Scientist: How does the starting minibinder sit on HasA, the hemophore from Serratia marcescens?

Target: MAFSVNYDSSFGGYSIHDYLGQWASTFGDVNHTNGNVTDANSGGFYGGSLSGSQYAISSTANQVTAFVAGGNLTYTLFNEPAHTLYGQLDSLSFGDGLSGGDTSPYSIQVPDVSFGGLNLSSLQAQGHDGVVHQVVYGLMSGDTGALETALNGILDDYGLSVNSTFDQVAAATAVGVQHADSPELLAA

Starting binder: SNHMTKEEVLAVLKELLEIIENGGDPRKIAKLLVPYSYAQVSQMAQYVKTSDEFTDEQKKRLLKALHTMKIDMAFMGSPENFKKIIQ

This is the structural model for those sequences.
């Protein structure tokens, strides 16, 4: 359950912040799409109608740019607090081409970046203030701020941030060092 | 091919506004909107943004309801599943 990153080698020199901003610019916002949007919005859960081990969606702007959220996720429709995504968020995967979701789990056909071991959780009672809702709904809205805040909370234990590159993050997490105040363990 | 006429859009929006102004029952809103596609709900929202038939406050409430419906549709994945849940 440890935090991890996986990424196409072409992103090794990107900061997490720069990648996520570039992804969000391309993905767009489900609320800003004009009336020419097709019903090809492939959002949905794997494993249920309102819940599952994954939630995934492809862009309403281009139908290709996508993310897959993994864990144990539930969406409320009428139960108060309504319109809330809550539960356990363990992983996020980003890239192009969403497949699966019917008889097999969702996957990204051309993967860019994935984060594992996020270990984020929300209760339904938290409503839209819950971190799981803010992260996933943020991404659907083209806003990576809640995810970046959560990642900084995790990365701070490694002396890193979303302004660190994927190579720097992978190097720190590969040695398994968590150190809030000092990078000298990595230098040894 | 899923284009609605202005008259069709306005009729749905007036019905939606009536529900909103009479308690805003979320099940009634969902039942009104579930027959429409994601693209048609987006068309309704665009109409509201440019319309002169509604006050600024009415526009805010209509847009909130239409945007909420689009997010619900995005989480539900298919209209058939959505219809089953709201009965």
């Amino acid at each position: 359950m440890a935090f991890s990153v996986n990424y196409d080698s072409s992103f090794g020199g990107y900061s997490i912040h720069d990648y996520l901003g570039q992804w969000a610019s391309t993905f767009g916002d489900v609320n800003h799409t004009n009336g020419n949007v097709t019903d090809a919005n492939s959002g949905g859960f794997y494993g249920g109608s309102l819940s599952g081990s994954q939630y995934a969606i492809s862009s309403t702007a281009n139908q290709v740019t996508a993310f897959v959220a993994g864990g144990n996720l539930t969406y409320t429709l009428f139960n108060e607090p309504a319109h809330t995504l809550y539960g356990q968020l363990d992983s996020l995967s980003f890239g192009d081409g969403l497949s699966g979701g019917d008889t097999s789990p969702y996957s990204i056909q051309v993967p860019d970046v994935s984060f594992g071991g996020l270990n984020l959780s929300s209760l339904q009672a938290q409503g839209h203030d819950g971190v799981v809702h803010q992260v996933v709904y943020g991404l659907m809205s083209g806003d990576t701020g809640a995810l970046e805040t959560a990642l900084n909370g995790i990365l701070d234990d490694y002396g890193l941030s979303v302004n660190s590159t994927f190579d720097q993050v992978a190097a720190a997490t590969a040695v398994g060092v968590q150190h809030a105040d000092s990078p000298e363990l990595l230098a040894a | 091919s899923n284009h609605m006429t202005k008259e069709e859009v306005l009729a749905v929006l007036k019905e939606l506004l009536e529900i909103i102004e009479n308690g805003g029952d979320p099940r009634k809103i969902a039942k009104l909107l579930v027959p429409y596609s994601y693209a048609q709900v987006s068309q309704m929202a665009q109409y509201v943004k440019t319309s002169d038939e509604f006050t600024d406050e009415q526009k805010k409430r209509l847009l909130k309801a239409l945007h909420t419906m689009k997010i619900d549709m995005a989480f539900m994945g298919s209209p058939e599943n959505f219809k089953k849940i709201i009965q």

Colleague: All structures and outcomes here are computed, with no experiments behind them. The binder's fourth helix lays Phe75 against target Phe45, Tyr55, Tyr75, Leu85 and Met140, while its Asp72 hydrogen-bonds to target Tyr75 and His83. Helices two, three and five meet surrounding target loops.

Scientist: What do the binder mutations p.Ser42Ala and p.Phe82Trp do?

Colleague: Ser42, in helix three, grazes target Thr33; Phe82, in helix five, rests on target Leu77. Predicted affinity increases, making this the reference, the design later rounds build on. Ala42 meets target Val37, while Trp82 only brushes target Asn41. The new nonpolar contact may help, though neither mutation is isolated.

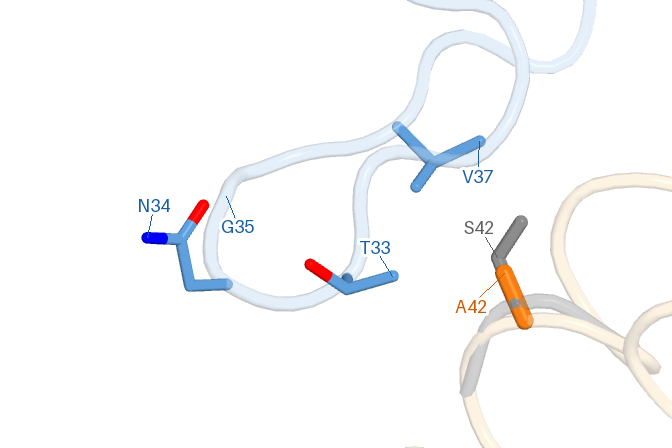
Mutation p.Ser42Ala, old side chain gray and new orange, with target Thr33 and Val37 in blue. Throughout, dashed lines are the polar contacts of just the one model drawn; only those that persist from model to model count as bonds in the text.

Scientist: What about p.Tyr38Leu, p.Ile71Tyr and p.Gly77Gln?

Colleague: Tyr38, in helix three, hydrogen-bonds to the target's Val30 backbone and contacts its Val37 and Thr60. Ile71, in helix four, touches target Val30 and Tyr137; loop residue Gly77 skims target Gly43. This scores far below the reference. Tyr71 and Gln77 gain contacts, but Leu38 keeps only target Val37, and bonds to target Asn31 disappear. Those losses may outweigh the gains.

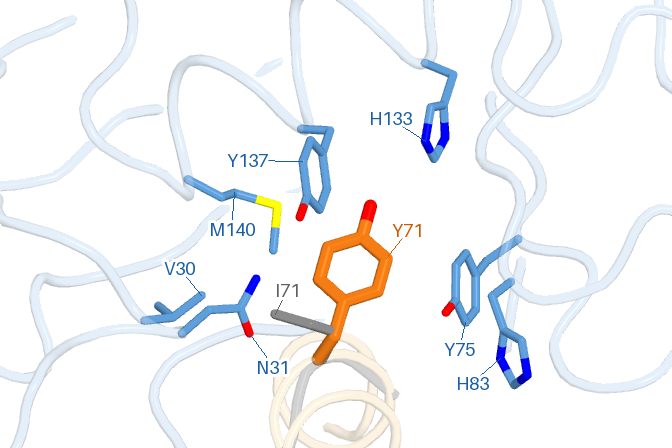
Mutation p.Ile71Tyr with target Tyr75, His133, Tyr137 and Met140.

Scientist: And p.Tyr38Asn with p.Ala74Asn?

Colleague: Tyr38 holds the target's Val30 loop, and Ala74, in helix four, bonds through its backbone to target Tyr55. Predicted affinity is far lower. No reliable pose emerges, so blaming the lost aromatic ring is conjecture.

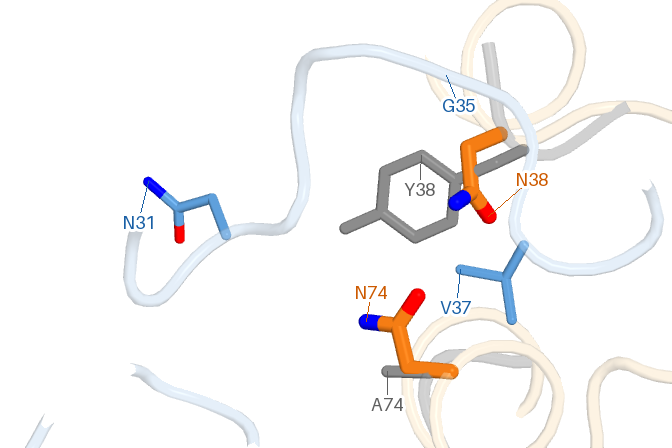
Mutations p.Tyr38Asn and p.Ala74Asn, old binder overlaid on the new pose, with target Asn31 and Val37.

Scientist: How do p.Asp72Leu, p.Ala74His and p.Met76Asp fare in helix four?

Colleague: Asp72 bonds to target Tyr75 and His83, Ala74 to target Tyr55, and Met76 grazes target Leu50 and Leu77. The variant is predicted to bind far more weakly. Its placement is uncertain, but removing a polar anchor and putting charge beside leucines could both be costly.

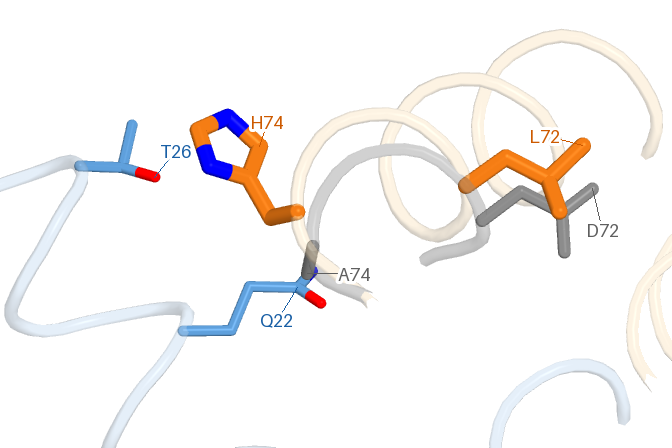
Mutations p.Ala74His and p.Asp72Leu, old binder overlaid on the new pose, with target Gln22 and Thr26.

Scientist: What follows from p.Lys6Asp, p.Ser78Thr and p.Trp82Arg?

Colleague: Lys6, in helix one, has no stable target contact; loop residue Ser78 brushes target Gly43, and Trp82 target Asn41. Predicted affinity is higher, and this becomes the reference. Arg82 forms a salt bridge with target Asp39, while Asp6 and Thr78 gain no contacts. Charge pairing is a plausible cause, though the mutations arrive together.

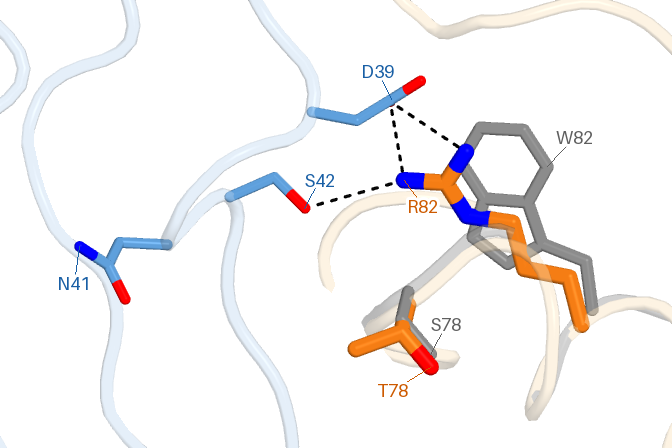
Mutations p.Trp82Arg and p.Ser78Thr with target Asp39, Asn41 and Ser42.

Scientist: How about p.Tyr38Phe, p.Ile71Val and p.Phe75Met?

Colleague: Tyr38 bonds to target Val30, Ile71 touches target Val30 and Tyr137, and Phe75 occupies the hydrophobic patch. Predicted affinity is about the same, so the reference stays. Phe38 trades that bond for packing, Val71 keeps target Tyr137, and Met75 retains the patch except target Phe45. Preserved nonpolar character probably explains the tolerance.

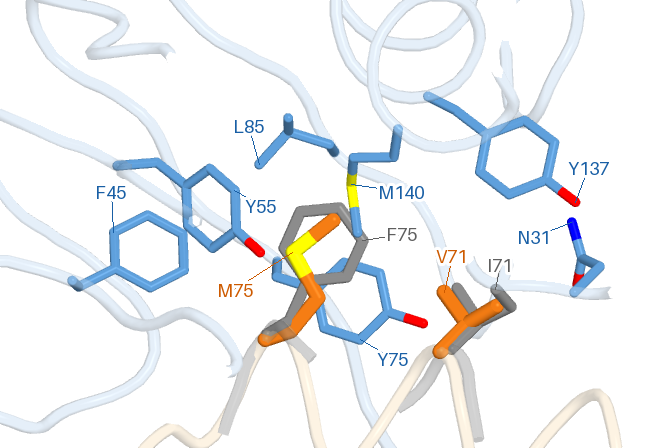
Mutations p.Phe75Met and p.Ile71Val with target Phe45, Tyr55, Tyr137 and Met140.

Scientist: What happens with p.Gln40Glu, p.Ala45Ile and p.Lys70Leu?

Colleague: Gln40 and Ala45, in helix three, lack lasting target contacts; Lys70, in helix four, bonds to the target's Asn31 backbone. This round scores slightly above the reference and replaces it. Ile45 reaches target Thr33, Leu70 skims target Val30 and Asn31, and Glu40 stays unengaged. Added packing may offset the lost bond.

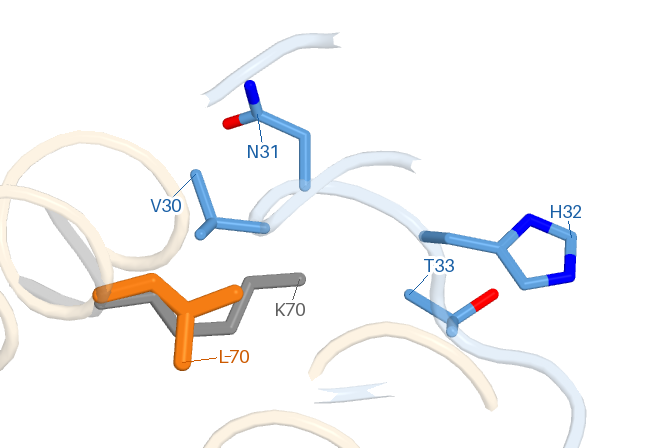
Mutation p.Lys70Leu with target Val30, Asn31 and Thr33.

Scientist: And p.Tyr38Phe and p.Ile71Val alongside p.Thr78Ser?

Colleague: Tyr38 and Ile71 both contact target Val30, while Thr78 grazes target Gly43. Predicted affinity hardly moves, and the reference stands. Both Val30 contacts go, but Ser78's backbone bonds to target Ser42 and Phe38 leans on target Asp39 and Ser42, perhaps compensating.

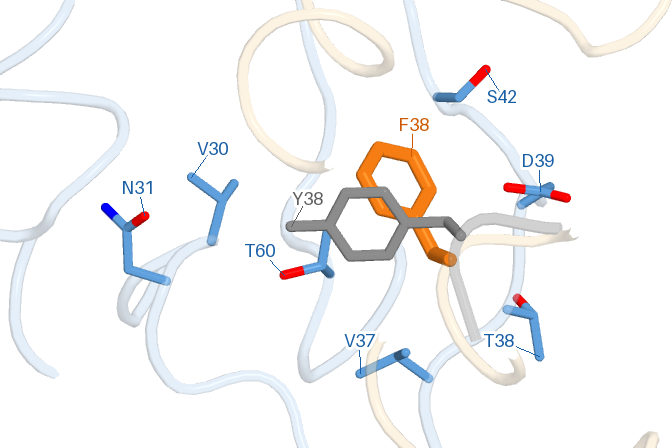
Mutation p.Tyr38Phe with target Val30, Asp39, Ser42 and Thr60.

Scientist: What if p.Thr78Ser comes with p.Gln46Glu?

Colleague: Thr78 lightly touches target Gly43; Gln46, in helix three, hydrogen-bonds to target Thr33. The pair scores about level with the reference and is not kept. Glu46 retains that bond and adds one to the target's Asn34 backbone, while Ser78 stays peripheral. Such bonds may gain little over bonding to water.

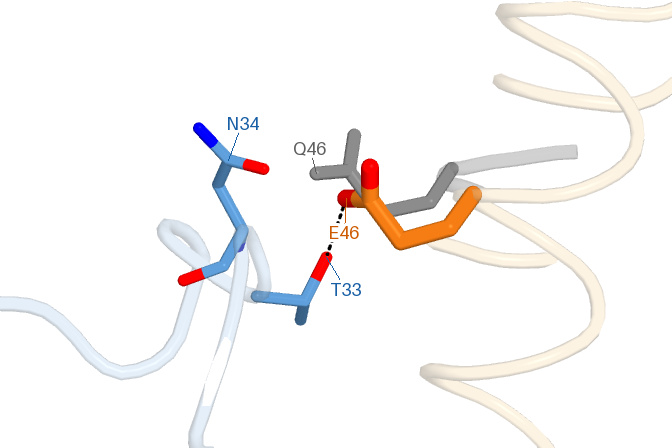
Mutation p.Gln46Glu with target Thr33 and Asn34.

Scientist: What do p.Ile29Met, p.Gln46Glu and p.Leu70Lys give?

Colleague: Ile29, in helix two, has no regular target partner, Gln46 bonds to target Thr33, and Leu70 brushes target Val30 and Asn31. Predicted affinity decreases. Lys70 bonds to the backbone of those target residues, while neither Glu46 nor Met29 holds a target contact. The contacts do not clearly explain the drop.

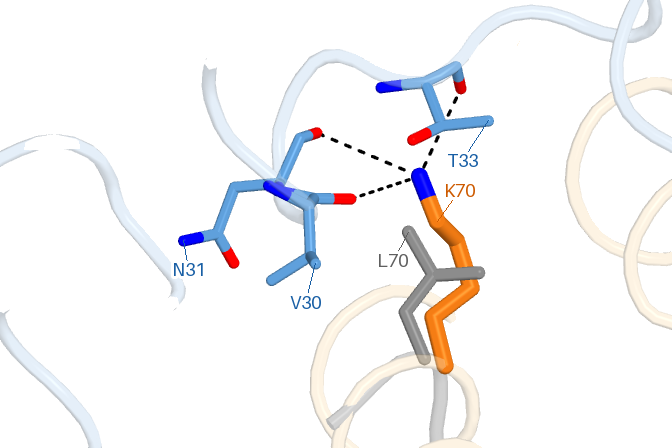
Mutation p.Leu70Lys with target Val30, Asn31 and Thr33.

Scientist: How does a round with p.Ile71Tyr, p.Ala74Arg and p.Ile86Leu go?

Colleague: Ile71 lies against target Val30 and Tyr137, Ala74 bonds to target Tyr55, and Ile86, in helix five, meets target Phe78. The combination is expected to hurt. Tyr71 bonds to target His128 and His133, Arg74 to target Val30 and Tyr137, and Leu86 keeps target Phe78. However, the pose shifts and binder Tyr38 loses its bond to target Val30, suggesting that the added bulk displaces the binder.

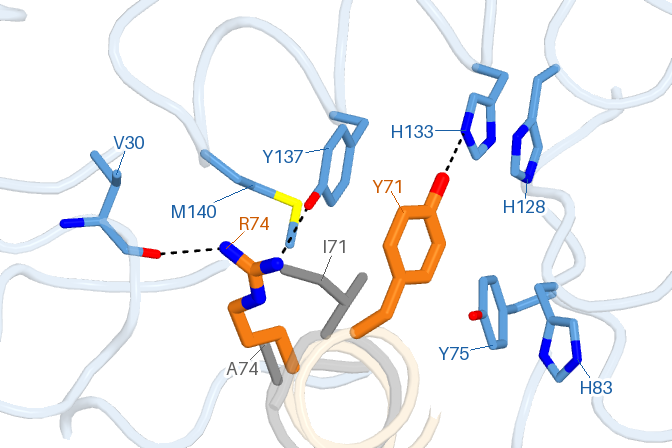
Mutations p.Ala74Arg and p.Ile71Tyr with target Val30, His128, His133 and Tyr137.

Scientist: And p.Thr68His, p.Gly77His and p.Asn81Tyr?

Colleague: Thr68, in helix four, contacts target His83; Gly77 skims target Gly43 and Gly44; Asn81, in helix five, touches target Gly48. Predicted affinity decreases sharply. His68 and Tyr81 keep those partners and His77 bonds to target Gly43 and Tyr106, but binder Ile86 loses target Phe78. The binder's loop may need glycine's flexibility, though no variant isolates it.

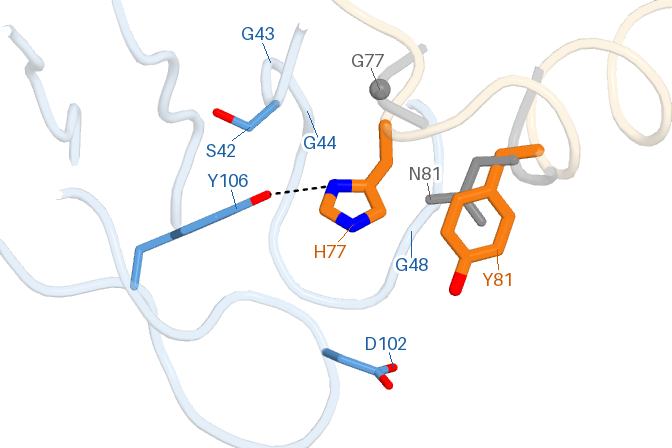
Mutations p.Gly77His and p.Asn81Tyr with target Gly43, Gly48 and Tyr106.

Scientist: What about p.Gln46His with p.Thr78His?

Colleague: Gln46 bonds to target Thr33, and Thr78 grazes target Gly43. Predicted affinity is essentially unchanged, leaving the reference in place. Both histidines make only glancing contact, suggesting that these positions contribute little.

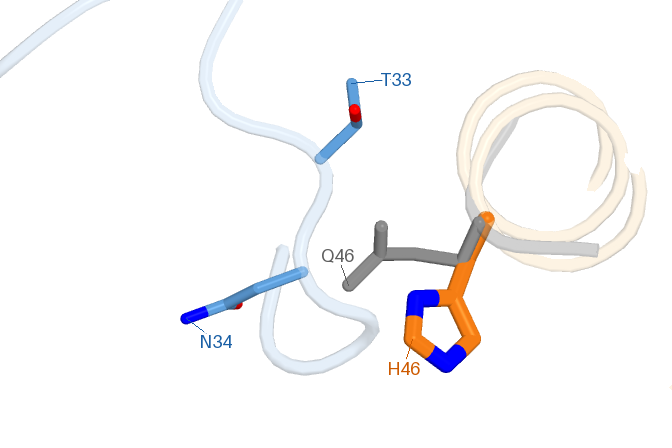
Mutation p.Gln46His with target Thr33 and Asn34.

Scientist: How do p.Tyr38Phe, p.His67Glu and p.Ala74Arg compare?

Colleague: Tyr38 bonds to target Val30, Ala74 to target Tyr55, and His67, in helix four, rests on target Asn31. This scores about even with the reference, which stays. Phe38 keeps target Val37 and Asp39, Glu67 disengages, and Arg74 bonds to the backbone of target Asn41 and Ser58. Arginine apparently finds room here, perhaps balancing the losses.

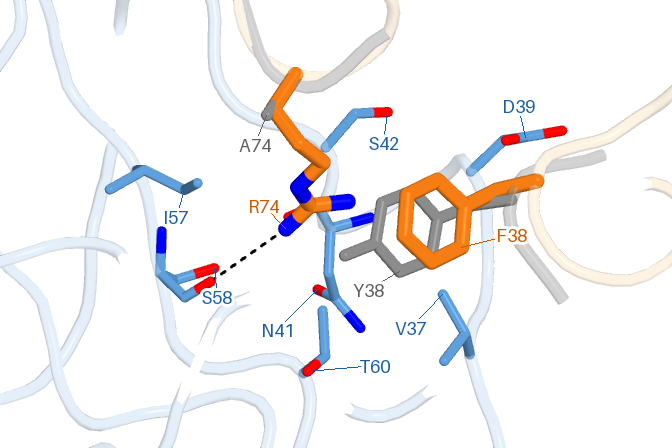
Mutations p.Ala74Arg and p.Tyr38Phe with target Val37, Asp39, Asn41 and Ser58.

Scientist: Which design comes out best?

Colleague: The one from round seven, predicted to bind far more tightly than the start, with a confidently modelled interface. It carries p.Lys6Asp, p.Gln40Glu, p.Ser42Ala, p.Ala45Ile, p.Lys70Leu, p.Ser78Thr and p.Phe82Arg.

Final binder: SNHMTDEEVLAVLKELLEIIENGGDPRKIAKLLVPYSYAEVAQMIQYVKTSDEFTDEQKKRLLKALHTMLIDMAFMGTPENRKKIIQ

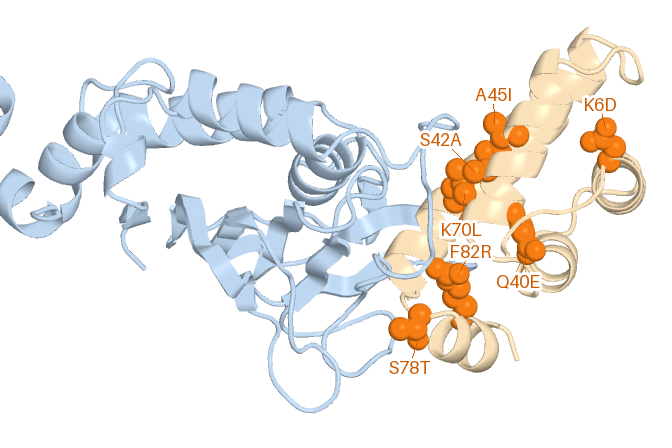
The final complex, target pale blue and binder pale orange, with side chains that differ from the start as orange spheres.

Scientist: What does this target want from a binder?

Colleague: The predictions favor an aromatic ring at binder position 38, phenylalanine or methionine at 75 for the hydrophobic patch, and isoleucine or valine at 71 against target Tyr137. They also favor designs with Asp72 bonding to target Tyr75 and His83, Arg82 pairing with target Asp39, and nonpolar residues at 42 and 45. Binder positions 46 and 78 appear tolerant.

Designs with leucine or asparagine at 38, tyrosine at 71, a larger residue replacing Gly77, or swapped polarity at 72 and 76 all score lower. Those mutations come in groups, so each warning is an inference, but extra hydrogen bonds alone do not reliably raise predicted affinity.